The target is a bacterial adenine phosphoribosyltransferase.

Target sequence: MDLKDHIRTVPDFPKPGILFYDISTLLAHPAAWRECVNQLKTIIAPMKPDLLIGIESRGFLPAAPLALELGVGFTMVRKKGKLPGECISHEYDLEYGSDIVQIQADAVKPGQKVVILDDLLATGGTLRAAIELSQKVGADVAGAACIIELLGLGGRDGLNAPFHSLISYEI

Starting binder sequence: QTLEELYEKNKELFKEIAKEIKRYMYGEDSEDDDDFLGEAALRPKIVDGKLIFQYVFKTNEGIIVQYRDENGNVVDIQ

Computed backbone of the complex, before any changes:
């Protein structure tokens, strides 16, 4: 099964002159979604993570089922102010502005092996920040993965961990 | 002078387009507003000898790609 066949491109949405890459048809297709999770498992299971980390909010989508498939839990990295309790913060620059991501202070034990997940890699700024935040709290970041990678934005080049993707688009 | 000026003009237009798309997709005062602008890119390109600007926005629902000429007019590269 080719997962790329389940990513819909929608011209002129939401407005004329825009090309929209729509992942919803992958998510809604039972066989394609199962295959997506299976391919992630094939890549990530050999790393033997103790915990997965999903990046807000669509990184939760692959992280949750994959954690169940691997027999581990997952925790969240979110924008500032969205997680309860004591959080550790990481401020970072994006090409368009700056931002702060957080993780709960008790989410990861020092030395715990983690793999970080998002749905799509564009510029790589948020994924890089999540890797750095995870390392800051003492995690052993074994790798990161996305379902989709946009080539040509240089996103994977700045990541301080092994990176894998299932589908790529040259844009 | 002209490249730097064109880039700054397109950067302002890029911000305006981001707000318009955000409003269209999430409404005027949505908290999802801040998530929308987290990952975006503006890239100048030369296509057939002409300066084109590539606008990329990562949204909660997907990826938006748009191309504009140096004057800010939408163009079709594909």
């Amino acid at each position: 099964m080719d997962l790329k066949d389940h990513i819909r491109t929608v011209p002129d949405f939401p407005k004329p002159g825009i090309l929209f890459y729509d992942i919803s048809t992958l998510l809604a297709h039972p066989a394609a979604w199962r295959e997506c999770v299976n391919q992630l498992k094939t890549i990530i299971a050999p790393m033997k993570p103790d915990l997965l980390i999903g990046i807000e909010s669509r990184g939760f989508l692959p992280a949750a089922p994959l954690a169940l498939e691997l027999g581990v839990g997952f925790t969240m990295v979110r924008k500032k102010g969205k997680l309860p309790g004591e959080c550790i913060s990481h401020e970072y620059d994006l090409e368009y502005g700056s931002d702060i991501v957080q993780i709960q202070a008790d989410a990861v034990k020092p030395g715990q092996k983690v793999v970080i997940l998002d749905d799509l890699l564009a510029t790589g700024g948020t994924l890089r920040a999540a890797i750095e935040l995870s390392q800051k709290v003492g995690a052993d970041v074994a790798g990161a993965a996305c379902i989709i990678e946009l080539l040509g934005l240089g996103g994977r080049d700045g990541l301080n961990a092994p990176f894998h993707s299932l589908i790529s688009y040259e844009i | 002078q002209t490249l730097e000026e064109l880039y700054e003009k397109n950067k302002e237009l890029f911000k305006e387009i981001a707000k318009e798309i955000k409003r269209y997709m999430y409404g005027e005062d949505s908290e999802d507003d801040d998530d929308f602008l987290g990952e975006a890119a503006l890239r100048p390109k030369i296509v057939d000898g002409k300066l084109i600007f590539q606008y990329v926005f990562k949204t909660n629902e997907g990826i938006i790609v748009q191309y504009r000429d140096e004057n800010g007019n939408v163009v079709d590269i594909q």

All structures and binding changes described here are computational predictions, not measurements.

## Round 1: I64F

In terms of predicted binding, I64F is an improvement over the starting binder. In binder strand 3, isoleucine rests against target I18 and F20; phenylalanine keeps these contacts and also reaches F13 and P14. The ring probably covers this hydrophobic patch more fully, outweighing losses elsewhere, including the salt bridge from binder D35 to target K82. The variant becomes the parent sequence, the base for further mutations.

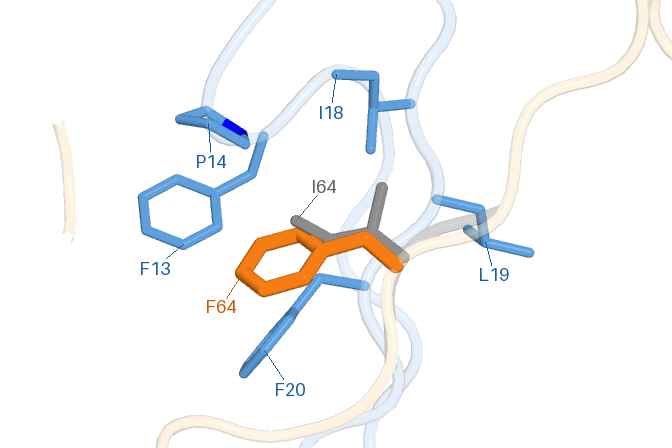
I64F, with the old side chain in gray, the new one in orange, and target F13, P14, I18, L19 and F20 in blue. In every panel, a dashed line is a polar contact in that particular model; the text follows the consensus of the predictions, so the two can differ.

## Round 2: K58Y

The K58Y variant is predicted to bind less strongly than the parent sequence. The lysine, in strand 2, forms a salt bridge with target D118 and a hydrogen bond to the L120 backbone. Tyrosine trades these for a hydrogen bond to target D119, apparently a poor substitute for a positive charge at this acidic site. K58 is retained.

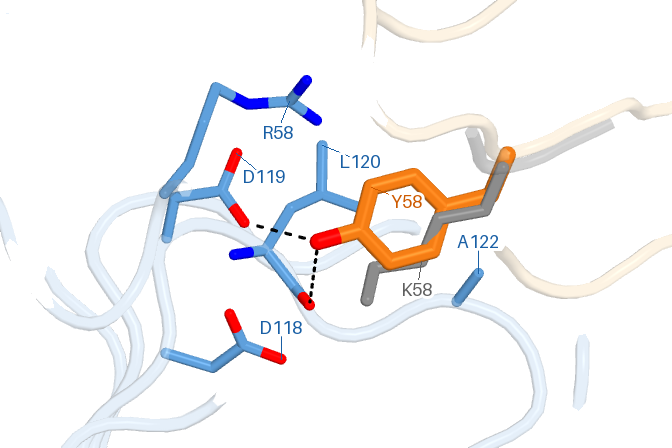
K58Y with target R58, D118, D119, L120 and A122.

## Round 3: I63A

If I63A is applied to the binder, computed binding goes up. Alanine keeps the backbone pairing of strand 3 with target Y21 and the contact with L120, but no longer packs against Y21. Elsewhere, binder I21, M25 and Q66 gain contacts with target P14, F13 and P16, respectively, suggesting that a smaller residue lets the binder settle more closely. I63A is carried forward.

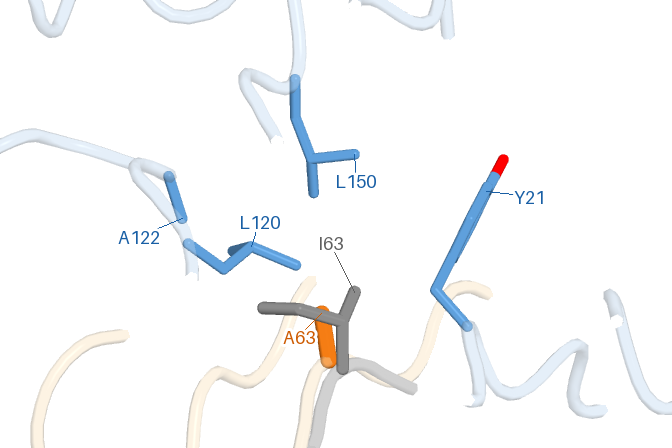
I63A with target Y21, L120, A122 and L150.

## Round 4: G62W

When G62W is introduced into the parent sequence, modelled binding is weakened. The strand 3 glycine only grazes the target, whereas tryptophan lies against its F13, P14 and F20. However, binder I21 and M25 lose their contacts with that patch, so the indole may compete with helix 1 for the same surface. Glycine stays.

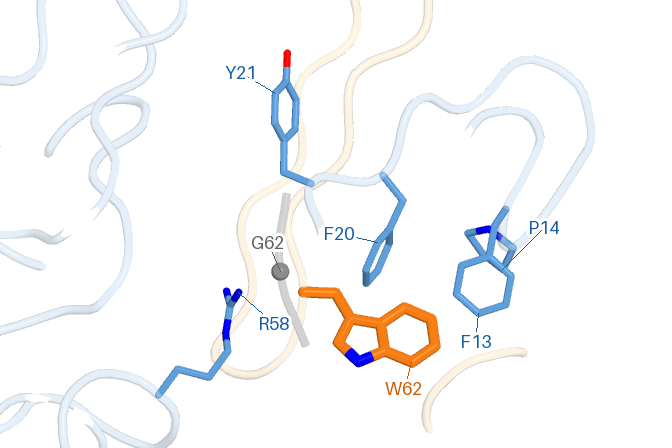
G62W with target F13, P14, F20, Y21 and R58.

## Round 5: Y7F

With Y7F in place, predicted binding stays level. Removing the hydroxyl from this helix 1 residue eliminates a hydrogen bond to target Y96, which therefore seems to contribute little. The parent sequence is unchanged.

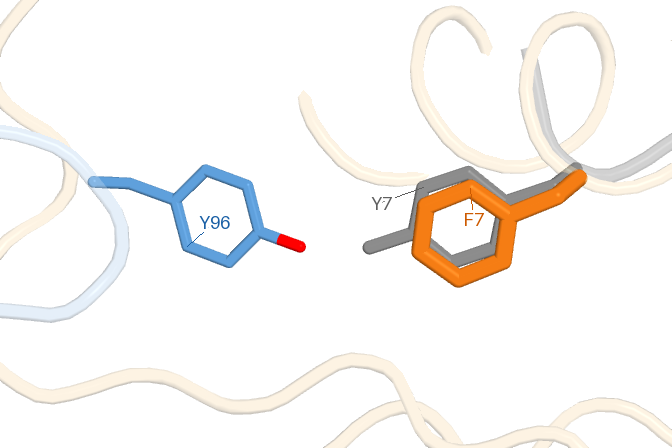
Y7F with target Y96.

## Round 6: E8D, Y24F and M25Y

In terms of computed binding, E8D, Y24F and M25Y together are neither a gain nor a loss. All lie in helix 1. Position 8 has no persistent target contact with either residue, and F24 preserves the ring packing against target F13 and P14. Y25 only brushes target F13, where methionine sits more snugly. None is adopted.

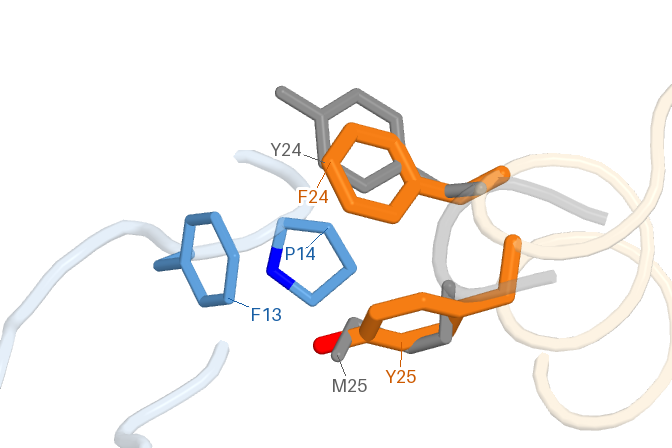
Y24F and M25Y with target F13 and P14.

## Round 7: I17L

The I17L variant is expected to bind about as strongly as the parent sequence. Leucine extends from helix 1 onto target K15 and I18, whereas isoleucine scarcely reaches I18. Binder F36 meanwhile loses contact with target L94 and D99, possibly cancelling the benefit. The parent sequence stands.

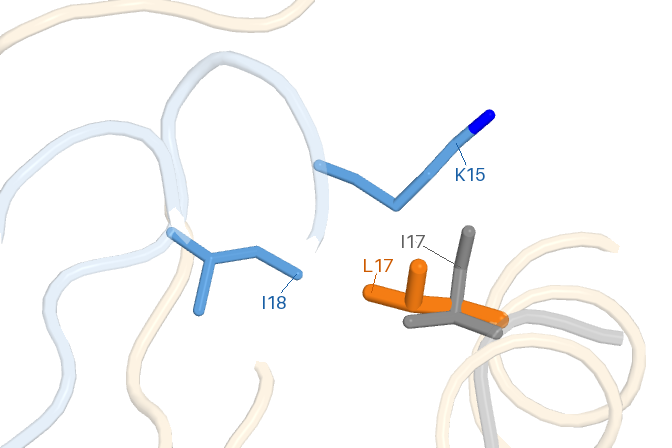
I17L with target K15 and I18.

## Round 8: A41S

If A41S is applied, modelled binding stays flat. Both side chains at this strand 1 position only skim target E95, T123 and L153, and the added hydroxyl finds no hydrogen-bond partner on the target. Alanine is retained.

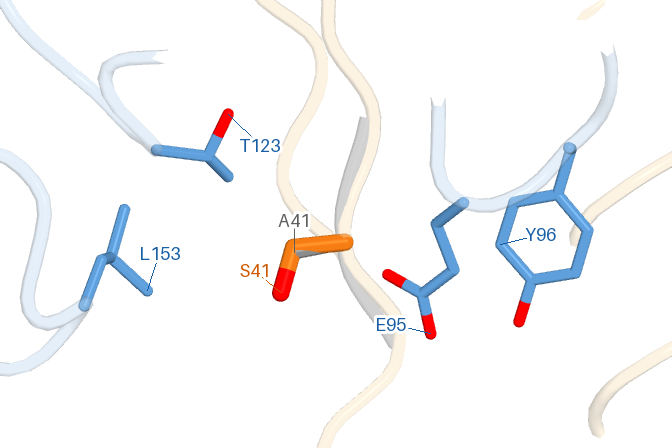
A41S with target E95, Y96, T123 and L153.

## Round 9: F14M, I17L and M25F

When F14M, I17L and M25F are introduced together, predicted binding is improved. Along helix 1, M14 maintains the contact with target Y96, L17 closes onto target I18, and F25 replaces methionine against target F13, pairing aromatic rings. Binder F36 and L42 also gain contacts with target Y96, and binder R43 gains a hydrogen bond to the target L153 backbone, although some other contacts lapse.

A better overall hydrophobic fit is plausible, but no single mutation can be credited, and I17L alone is neutral. All three enter the parent sequence.

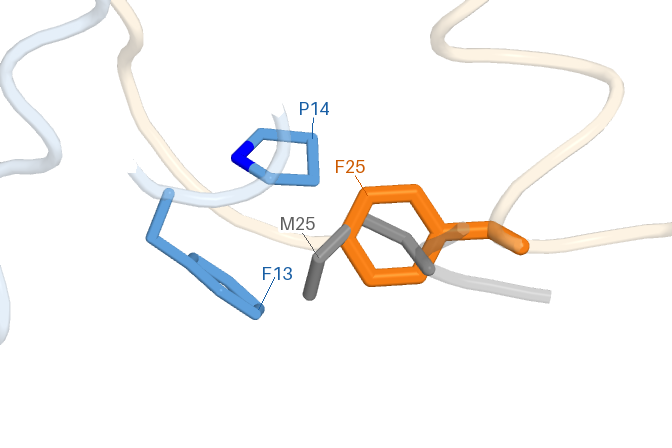
M25F with target F13 and P14.

## Round 10: A40I

With A40I in place, computed binding holds steady. The larger side chain in strand 1 turns a marginal contact with target Y96 into close packing, but binder F36 loses its own contact with that ring. One interaction appears to replace another, and the mutation is not kept.

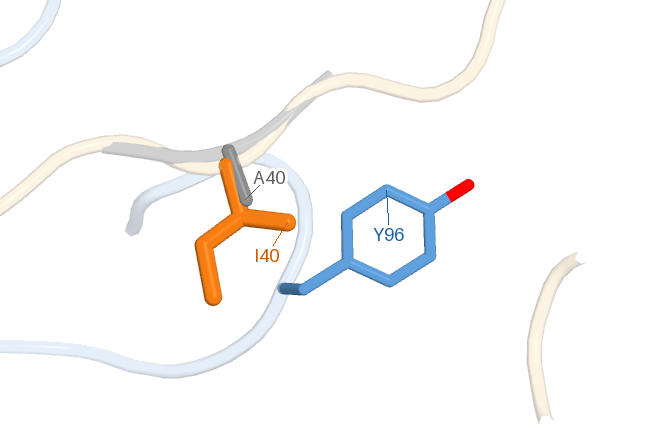
A40I with target Y96.

## Round 11: I21W

In terms of predicted binding, I21W is a step backward. In helix 1, isoleucine spans target P14 and I18, while tryptophan holds only I18, which binder L17 no longer packs against. The indole may be too bulky here, and a new salt bridge between binder E20 and target K15 does not compensate. I21 is retained.

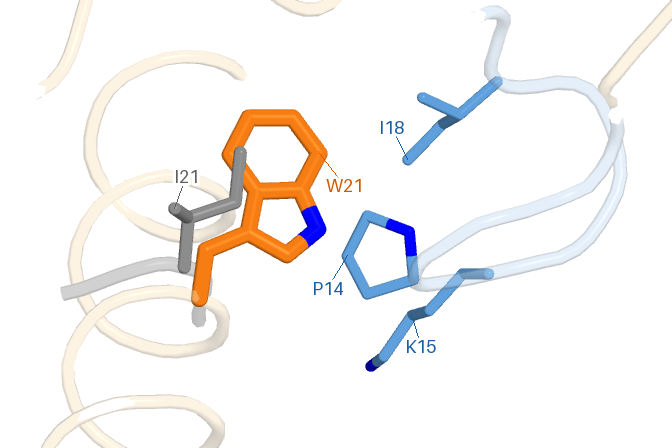
I21W with target P14, K15 and I18.

## Round 12: Y7F, Y24R and F64W

The variant carrying Y7F, Y24R and F64W is predicted to bind less strongly than the parent sequence. F7 again lacks the hydrogen bond to target Y96, and R24 largely gives up the packing against target F13 and P14. W64 keeps the phenylalanine's contacts and adds a hydrogen bond to the target F13 backbone. Losing the ring at position 24 is a plausible cause, though it is not tested alone. The set is discarded.

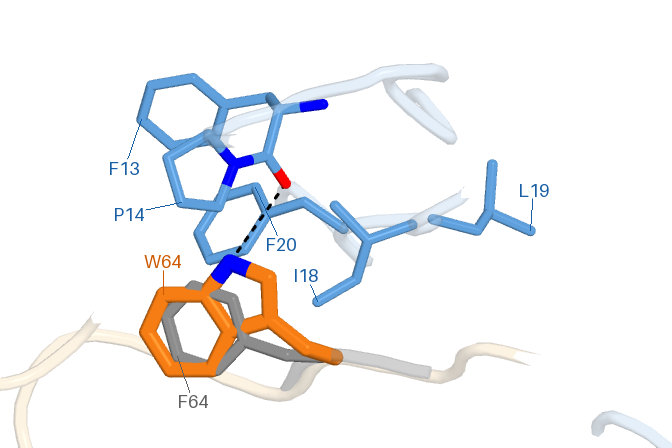
F64W with target F13, P14, I18, L19 and F20.

## Round 13: Y7M, R43Y and K58R

If Y7M, R43Y and K58R are applied together, computed binding goes down. M7 loses the hydrogen bond to target Y96, and Y43, in strand 1, loses the salt bridge to target E95. The new binder arginine pairs with target D118 and D119 but also approaches the target's own R58. Lost attraction and added repulsion may both contribute, and none of the mutations is kept.

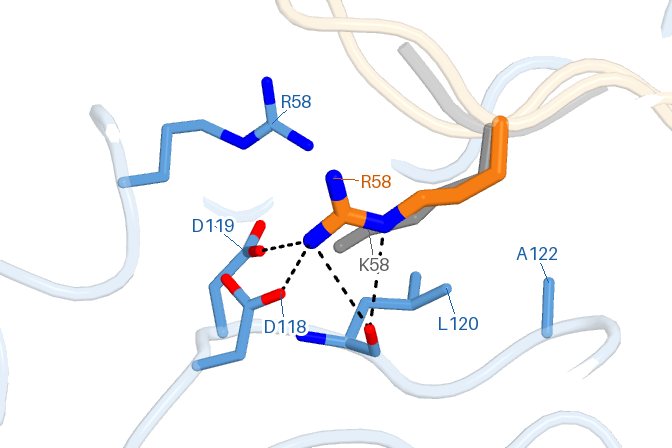
Binder K58R with target R58, D118, D119, L120 and A122.

## Round 14: E20D, A41L and R43L

When E20D, A41L and R43L are introduced, modelled binding is weakened. Position 20 remains at the fringe of target K15, and L41 gains packing against target T123. L43 forfeits the salt bridge to target E95 and the hydrogen bond to the target L153 backbone. As in round 13, removing the arginine may be costly, but its effect is not isolated. The parent sequence is retained.

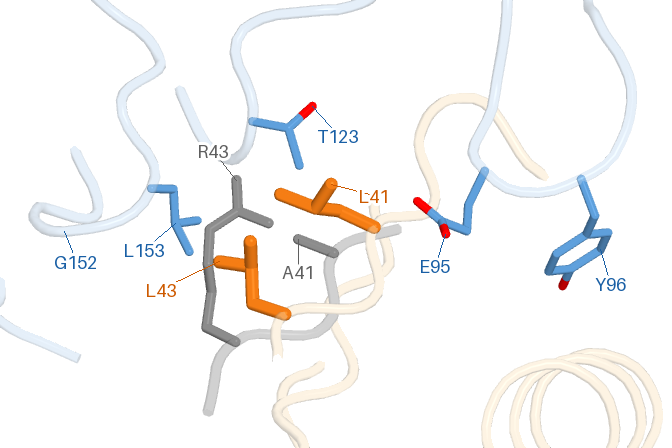
A41L and R43L with target E95, Y96, T123, G152 and L153.

## Round 15: L51I

With L51I in place, predicted binding stays level. Neither isomer at this strand 2 position makes lasting contact with the target, consistent with the lack of effect. Leucine stays.

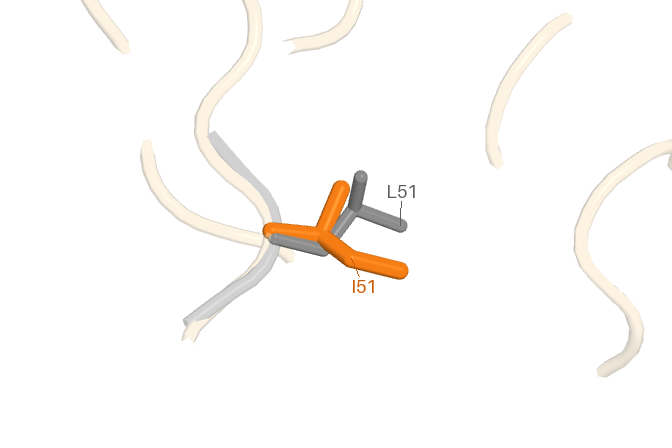
L51I, with no target residue near enough to be drawn.

## Round 16: V65L

In terms of computed binding, V65L is neither a gain nor a loss. Leucine preserves the strand 3 backbone pairing with target L19 and the packing against Y21, and also reaches target I171. Lost contacts at binder I21, A63 and Q66 may offset this addition. Valine is retained.

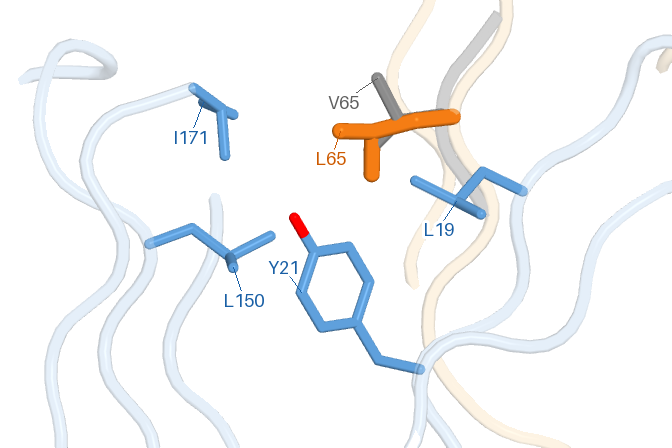
V65L with target L19, Y21, L150 and I171.

## Final design and interface preferences

The best design carries F14M, I17L, M25F, I63A and F64 in place of I64, and its predicted binding is far better than that of the starting binder, with a confidently modelled interface.

Final binder sequence: QTLEELYEKNKELMKELAKEIKRYFYGEDSEDDDDFLGEAALRPKIVDGKLIFQYVFKTNEGAFVQYRDENGNVVDIQ

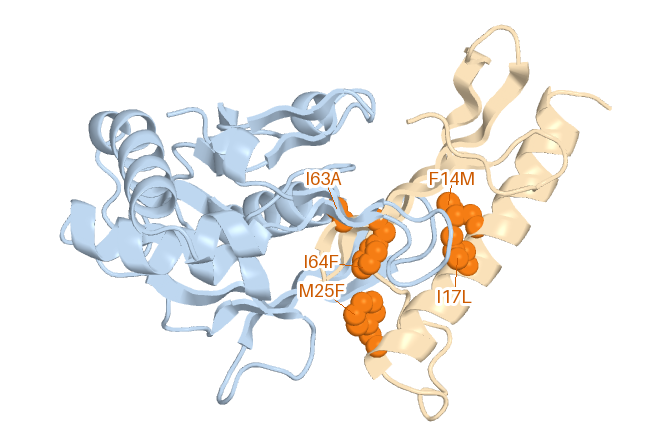
The final complex, with the target in pale blue, the binder in pale orange and side chains that differ from the start as orange spheres.

The predictions favor hydrophobic coverage of target F13, P14, I18 and F20, supplied by aromatic rings at binder positions 24, 25 and 64 and medium-sized aliphatic residues at 17 and 21. Strand 3 pairs with the backbone of target Y21 and L19, preferring alanine to isoleucine at 63 and accepting valine or leucine at 65. Binder M14, F36 and L42 provide nonpolar packing around target Y96.

Among polar residues, the favored design keeps binder K58 against target D118 and binder R43 against target E95. Binder E39 forms hydrogen bonds with target T123, G125 and T126, although no mutation tests it.

The predictions disfavor tryptophan at binder positions 21 and 62 and tyrosine at 58. On the weaker evidence of combined mutations, they also discourage replacing R43 or placing arginine at 24 or 58. Added bulk brings no predicted benefit where it merely displaces a neighbor's contact.